# Mutating a minibinder against a histidine kinase/HSP90-like ATPase domain

The target was a histidine kinase/HSP90-like ATPase domain-containing protein from *Catellatospora methionotrophica*, possibly represented here by a single domain.

Target sequence: MSSANLQFSVPAGGQGVRAARDAISAAVRQWGFTDPGWVYEICAVTTELVNNAVCHGGGCRGVALSADDASVTVHVTDSSPAEPRQRPGAYGLAIVAAFARAFDTTRLPAGKRVWATMRPCPAIRA

The starting design was a 63-residue minibinder: MSDEQLQRLIDLLEDGPYSIPQIEKKGERVVERLRERGLVSEEMIEKFKRMHAELLARKRRAQ

Structure prediction before any mutation:
């Protein structure tokens, strides 16, 4: 079993959110996570996490994916040092909670990281 | 949950490489997911359903 990783930065604004979504979709398909419903769900989660970072977190410093045998975790890091500015849960976490198996936030010296682990992708082999 | 969040779910269906039947099925799946966790009011779920129906109607007119 091998793991896969992707990391990239996005610019501010709605174009950055679309770019992140498209990059995530391409990467997970390349890694063999191809169930269309599952891909929609990780794209929805990514969109919400990146939108929150761009619109409410002072900008998105980076998006990372880590993959294991069955699923993918999305990590989004923003530039706002740990301050919950607009009640981030109210802006995006309902969608993240609906589609992700687990999610949480980690404070960082120069911002925060939100991560969301997706439910297992159907039709994935170990 | 906000109207902007609902619109983003709809935009994802519209921008994706999905046929009209696939958009219909995926929208129904979104409703199931939003209800499953109990974190979204029925009012917001019904608003999503209206927006989904409007998307389908626009797509069908454009065929």
């Amino acid at each position: 079993m091998s793991s896969a990783n992707l990391q990239f930065s996005v610019p501010a604004g709605g174009q950055g959110v679309r770019a992140a979504r498209d990059a995530i979709s391409a990467a997970v398909r390349q890694w063999g996570f191809t169930d269309p419903g599952w891909v929609y769900e990780i794209c929805a989660v990514t969109t919400e996490l990146v939108n929150n970072a761009v619109c409410h977190g002072g900008g998105c410093r980076g998006v990372a994916l880590s993959a294991d045998d069955a699923s993918v975790t999305v990590h989004v890091t923003d530039s706002s040092p740990a301050e919950p500015r607009q009640r981030p849960g109210a802006y995006g976490l309902a969608i993240v909670a609906a589609f992700a198996r687990a999610f949480d936030t980690t404070r960082l010296p120069a911002g925060k990281r939100v991560w969301a682990t997706m439910r297992p992708c159907p039709a994935i082999r170990a | 949950m906000s109207d902007e969040q609902l619109q983003r779910l709809i935009d994802l269906l519209e921008d994706g490489p999905y046929s009209i039947p696939q958009i219909e099925k995926k929208g129904e799946r979104v409703v199931e997911r939003l209800r499953e966790r109990g974190l979204v009011s029925e009012e917001m779920i019904e608003k999503f359903k209206r927006m989904h129906a409007e998307l389908l109607a626009r797509k069908r007119r454009a065929q």

The site was largely helical, with a nonpolar surface formed by target Y40, C43, A44, I95 and F99 and charges supplied by R18, R21, E41, E48 and R119. The binder met it mainly through its first two helices.

All structures and binding outcomes described here were computed, and none was measured. Each candidate was made from, and compared with, the best design so far, called the reference.

## Candidate 1: Q7E

Binder Q7, in helix 1, had no steady contact with the target. The takeaway for Q7E was that predicted binding improved, and the mutation was carried forward. E7 made no lasting contact either, so the contacts did not explain the gain.

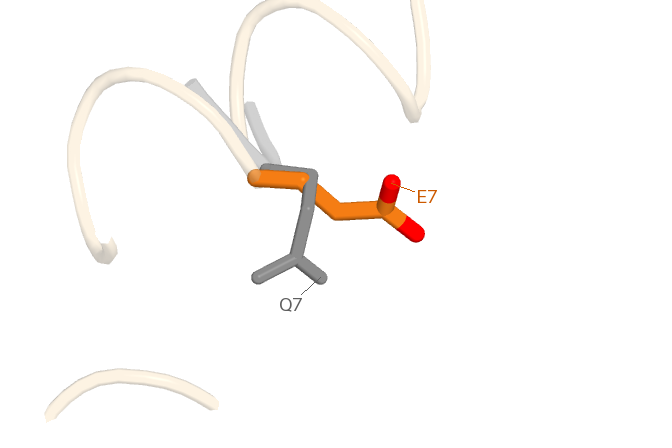
Q7E is shown with the old side chain gray and the new one orange; target residues, blue in other close-ups, are too distant to appear. Each close-up shows one of several predicted models, with close polar atoms joined by dashes; the discussion ignores those that don't recur across predictions.

## Candidate 2: S2N

Binder S2, in the N-terminal loop, had no regular target partner. Variant S2N was classed as affinity-enhancing in the prediction and became the reference. N2 also stayed free, but binder K26 gained a hydrogen bond to the backbone of target P36, and binder R37 settled against target A97. Any benefit was probably indirect.

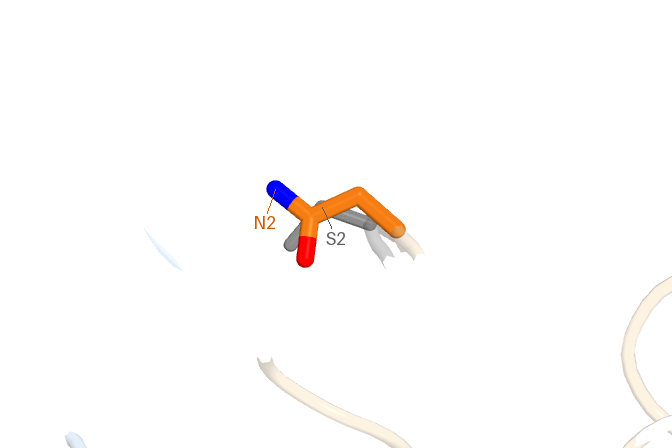
S2N is shown with no target residue near enough to draw.

## Candidate 3: L39E

Binder loop residue L39 grazed target A94 and A97. With L39E, the binder's modelled hold on the target loosened, and leucine was kept. E39 found no steady partner, and the binder adopted a different pose. A carboxylate is costly to remove from water and may have been poorly suited to lying beside two alanines.

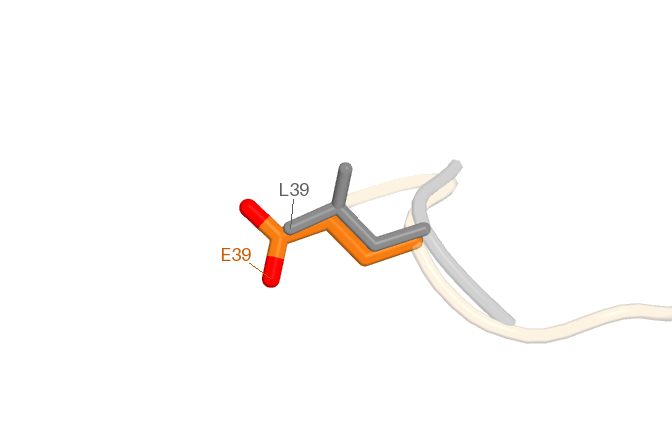
L39E is shown with the old binder laid onto the new pose and no target residue in range.

## Candidate 4: P17F

Binder P17, in the loop after helix 1, lightly touched target R29. If tested, P17F would be expected to fall behind the reference, and it was dropped. F17 made no steady contact, and packing was lost between binder L9 and target Y40 and between binder R37 and target A97. Proline's rigidity may have helped position the interface.

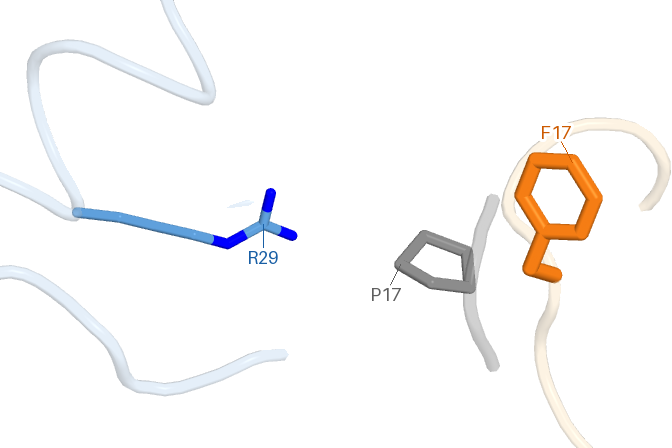
P17F is shown beside target R29.

## Candidate 5: D15E

Binder D15, in helix 1, formed a salt bridge with target R18. Next to the reference, the D15E variant was predicted to bind worse, so aspartate stayed. The longer E15 reached both target R18 and R21, but binder K26 lost its hydrogen bond to target P36. An added salt bridge thus did not guarantee a better design.

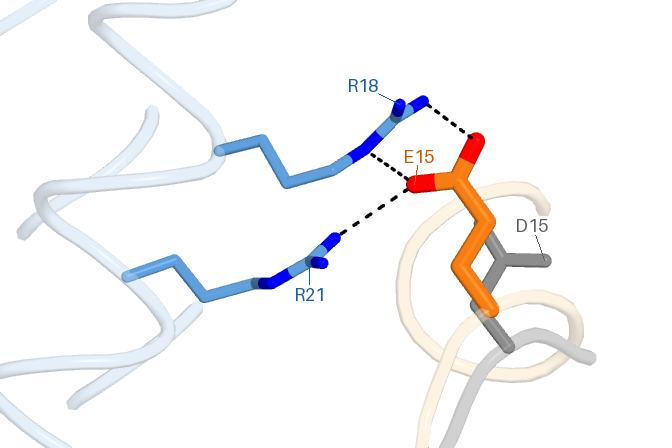
D15E is shown with target R18 and R21.

## Candidate 6: G16M and K26Q

Binder loop residue G16 had no steady contact, while K26, in helix 2, lay against target P36 and Y40 and hydrogen-bonded to the P36 backbone. The double mutation was predicted to leave the binder better able to bind, and it became the reference.

M16 rested on target V39 and Y40, and Q26 kept only the Y40 contact. Binder Y18 took over both interactions with target P36, while binder R37 stopped packing against target A97. Methionine plausibly covered nonpolar surface that glycine could not reach, although neither mutation could be credited alone.

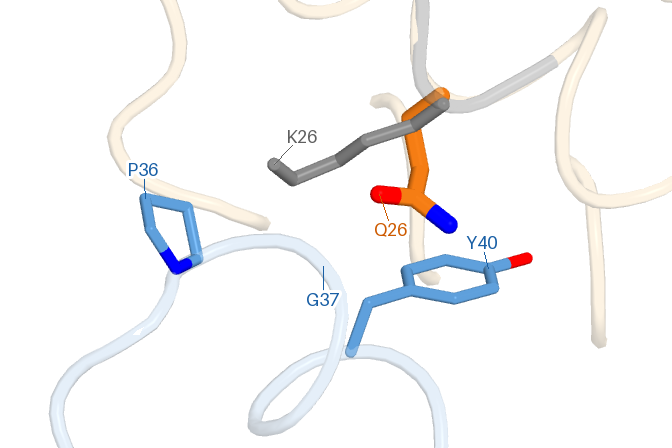
K26Q is shown with target P36, G37 and Y40.

## Candidate 7: L13Y

Binder L13, in helix 1, leaned on target Y40. For L13Y, the verdict was that computed binding deteriorated, and the reference stood. Y13 still met Y40, and binder Y18 and Q26 gained contacts with target Y40 and G37, respectively. However, binder M16 shifted from target V39 and Y40 to C43, and binder R33 lost its packing against target E41. The ring may have disturbed the fit of its neighbours.

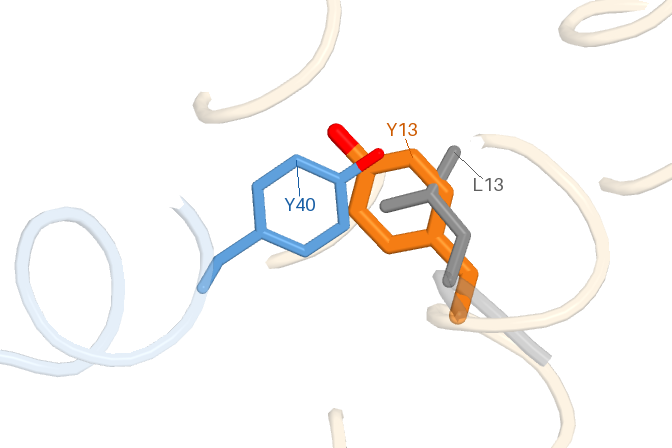
L13Y is shown beside target Y40.

## Candidate 8: E7Q and Q26K

Both mutations restored starting residues. Binder E7 had no steady partner, and Q26 lay against target Y40. The variant was marked as strongly affinity-lowering in the prediction and was discarded. Q7 remained free, and K26 touched target P36 instead of Y40. Binder Y18 no longer packed against P36, and binder M16 left target V39 and Y40. Lysine may have competed with Y18 and unsettled the loop, but undoing the favorable Q7E could also have contributed.

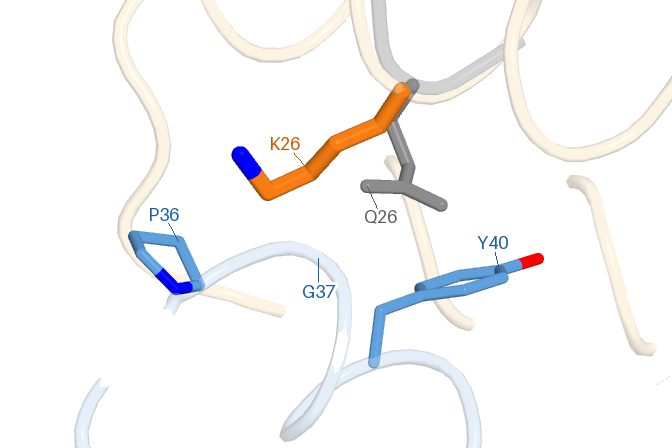
Q26K is shown with target P36, G37 and Y40.

## Candidate 9: R37S

Binder loop residue R37 hydrogen-bonded to the backbone of target A97 and A100, close to the like charge of target R119. With R37S, the predicted hold was essentially unchanged, and the reference was retained. S37 rested against target A98, while binder E36 lost its salt bridge to R119. Relief of charge repulsion may have offset the lost polar bonds.

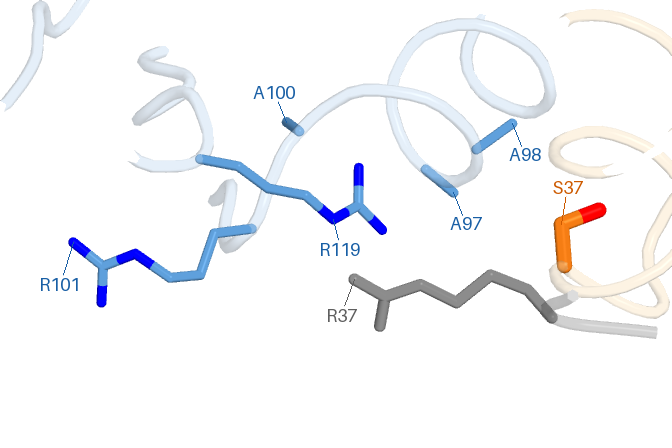
R37S is shown with target A97, A98, A100, R101 and R119.

## Candidate 10: M16Q and L39F

In the binder's loops, M16 covered target V39 and Y40, and L39 brushed target A97. In a test, this pair would be expected to finish about level with the reference, and it was not adopted. Q16 kept the Y40 contact, and F39 still only skimmed A97. Reaching Y40 may have mattered more than methionine itself, unless the two mutations offset each other.

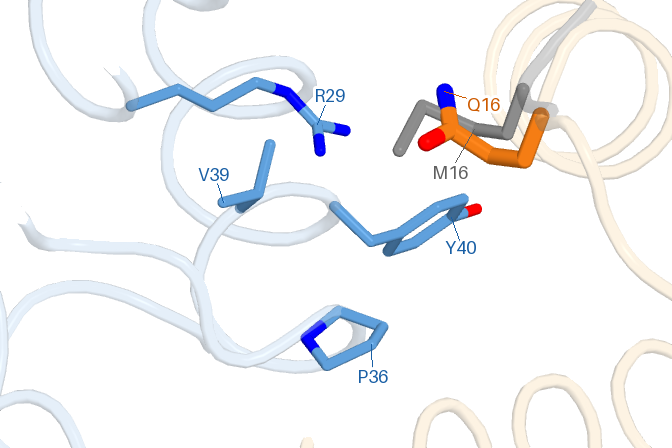
M16Q is shown with target R29, P36, V39 and Y40.

## Candidate 11: Y18L

Binder loop residue Y18 lay against target P36 and hydrogen-bonded to its backbone. Compared with the reference, Y18L was predicted to bind about equally well, and tyrosine stayed. L18 made only glancing contact with P36, suggesting that the tyrosine's interactions brought little net benefit.

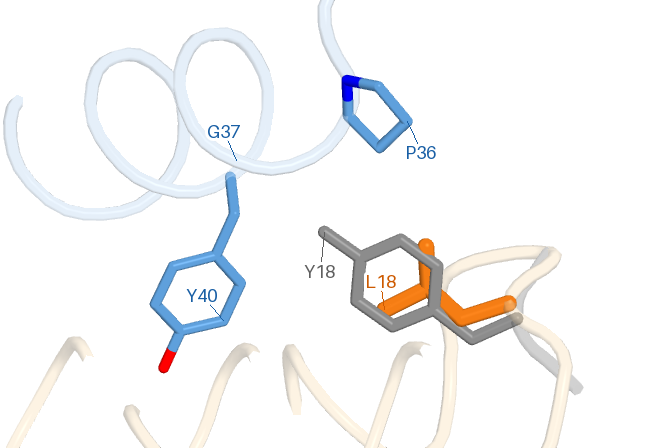
Y18L is shown with target P36, G37 and Y40.

## Candidate 12: Y18M and L34F

Binder Y18 engaged target P36, while L34, in helix 2, just reached target A98. These mutations were predicted to leave the binder about as able to bind as before and were not kept. M18 had no steady contact, F34 packed against A98, and binder R8 lost contact with target N51. Position 18 again appeared tolerant, although compensation by F34 could not be excluded.

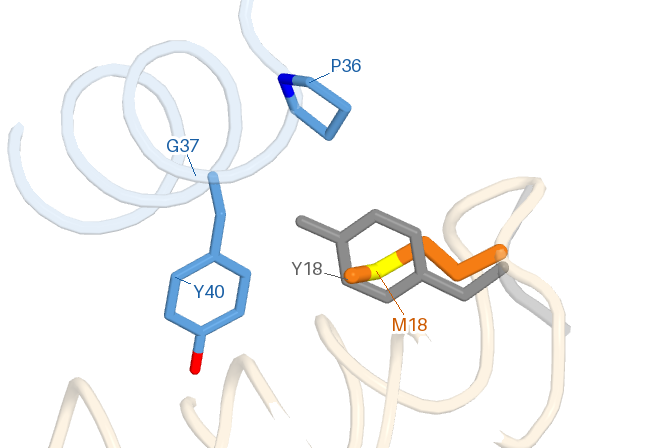
Y18M is shown with target P36, G37 and Y40.

## Candidate 13: Q5W and L9Y

In binder helix 1, Q5 touched target I95, while L9 nestled among target Y40, I95 and F99 and hydrogen-bonded through its own backbone to Y40. The upshot for this pair was that predicted binding deteriorated sharply, and it was rejected.

W5 met target Y91 and I95. Y9 kept the backbone bond and the I95 contact but traded packing against Y40 and F99 for target A44 and E48, hydrogen-bonding to E48. Despite new contacts elsewhere, binder M1 left target I95, and binder R8 left target T47 and N51. The larger rings probably disrupted the seating of helix 1, though their effects were not separated.

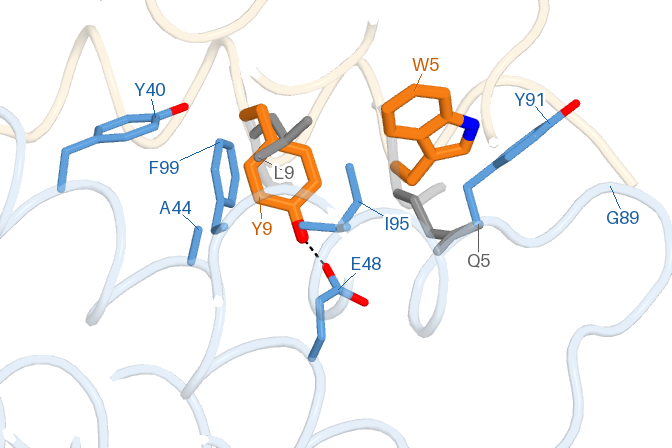
L9Y and Q5W are shown with target Y40, A44, E48, G89, Y91, I95 and F99.

## Candidate 14: L12F

Binder L12, in helix 1, sat among target R21, Y40, C43 and A44. Variant L12F was rated as greatly lowering predicted affinity, and leucine was retained. F12 lost the A44 contact while keeping the others. Binder R33 reached target A98, but binder R8 left target T47 and N51, and binder M16 left target V39. This recess seemed to fit a branched leucine much better than a larger, flat ring.

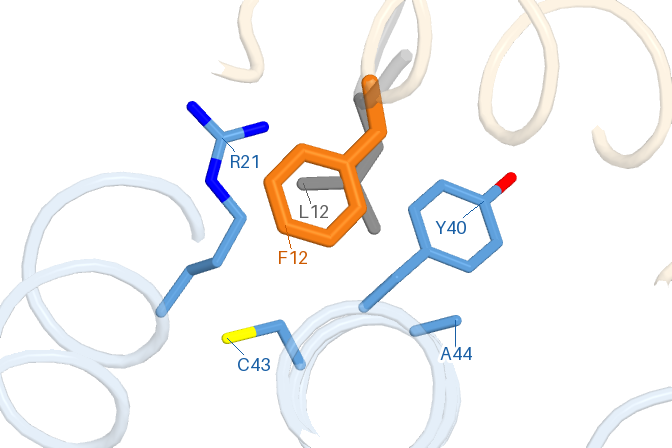
L12F is shown with target R21, Y40, C43 and A44.

## Candidate 15: L13Q

Binder L13 rested against target Y40. With L13Q, the computed hold on the target loosened, and the mutation was set aside. Q13 still touched Y40, and binder R33 reached target A98. However, binder M16 lost target V39 and Y40, and binder R37 lost its hydrogen bond to target A97. Since both tyrosine and glutamine dislodged M16, leucine's shape and nonpolar character probably supported the packing around Y40.

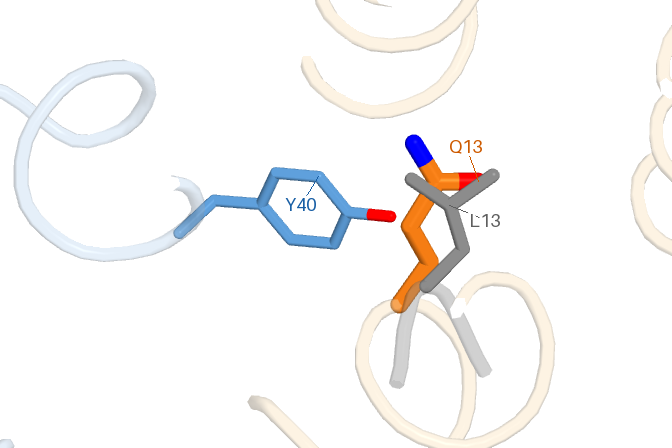
L13Q is shown beside target Y40.

## Candidate 16: D15E

In the reference that now carried M16 and Q26, binder D15 formed salt bridges with both target R18 and R21. If tested in this background, D15E would be expected to come out roughly level with the reference, and it was not adopted. E15 bridged only R21. Glutamate had helped in neither background, and the salt bridges alone did not explain the differing outcomes.

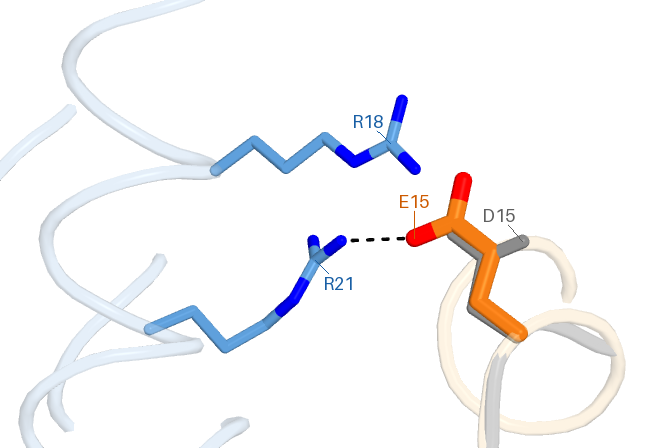
D15E is shown with target R18 and R21.

## The final design and what the target favored

The best design was candidate 6, which carried S2N, Q7E, G16M and K26Q. It was predicted to bind far better than the starting design, and its interface was modelled with confidence.

Final sequence: MNDEQLERLIDLLEDMPYSIPQIEKQGERVVERLRERGLVSEEMIEKFKRMHAELLARKRRAQ

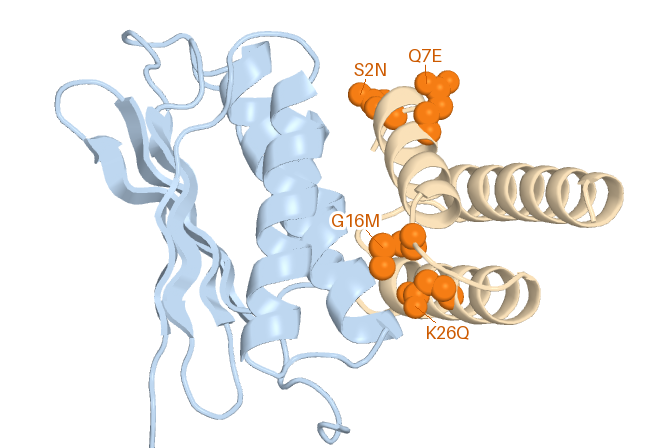
The final complex is shown with the target pale blue, the binder pale orange and the side chains that differ from the start as orange spheres.

The predictions favored leucines along binder helix 1, facing the surface around target Y40. The evidence was strongest for L12, clear for L13 and less direct for L9, which was changed only together with Q5. They also favored M16 paired with Q26, both touching target Y40, although glutamine at 16 was tolerated alongside L39F. Binder N2, E7 and P17 were preferred despite making little or no contact.

Around this core, the best model paired binder R8 with target E48, binder D15 with target R18 and R21, binder R29 with target D35 and E41, binder R33 with target E41, and binder E36 with target R119. Of these binder positions, only 15 was varied, and aspartate was the safer choice. Binder positions 18 and 37 accepted the substitutions tried.

The predictions argued against aromatic bulk at binder positions 12, 13 and 17 or at 5 and 9 together, glutamine at 13, glutamate at 39, and a joint return to Q7 and K26. Overall, they favored extending coverage of target Y40 while leaving the fit of helix 1 undisturbed.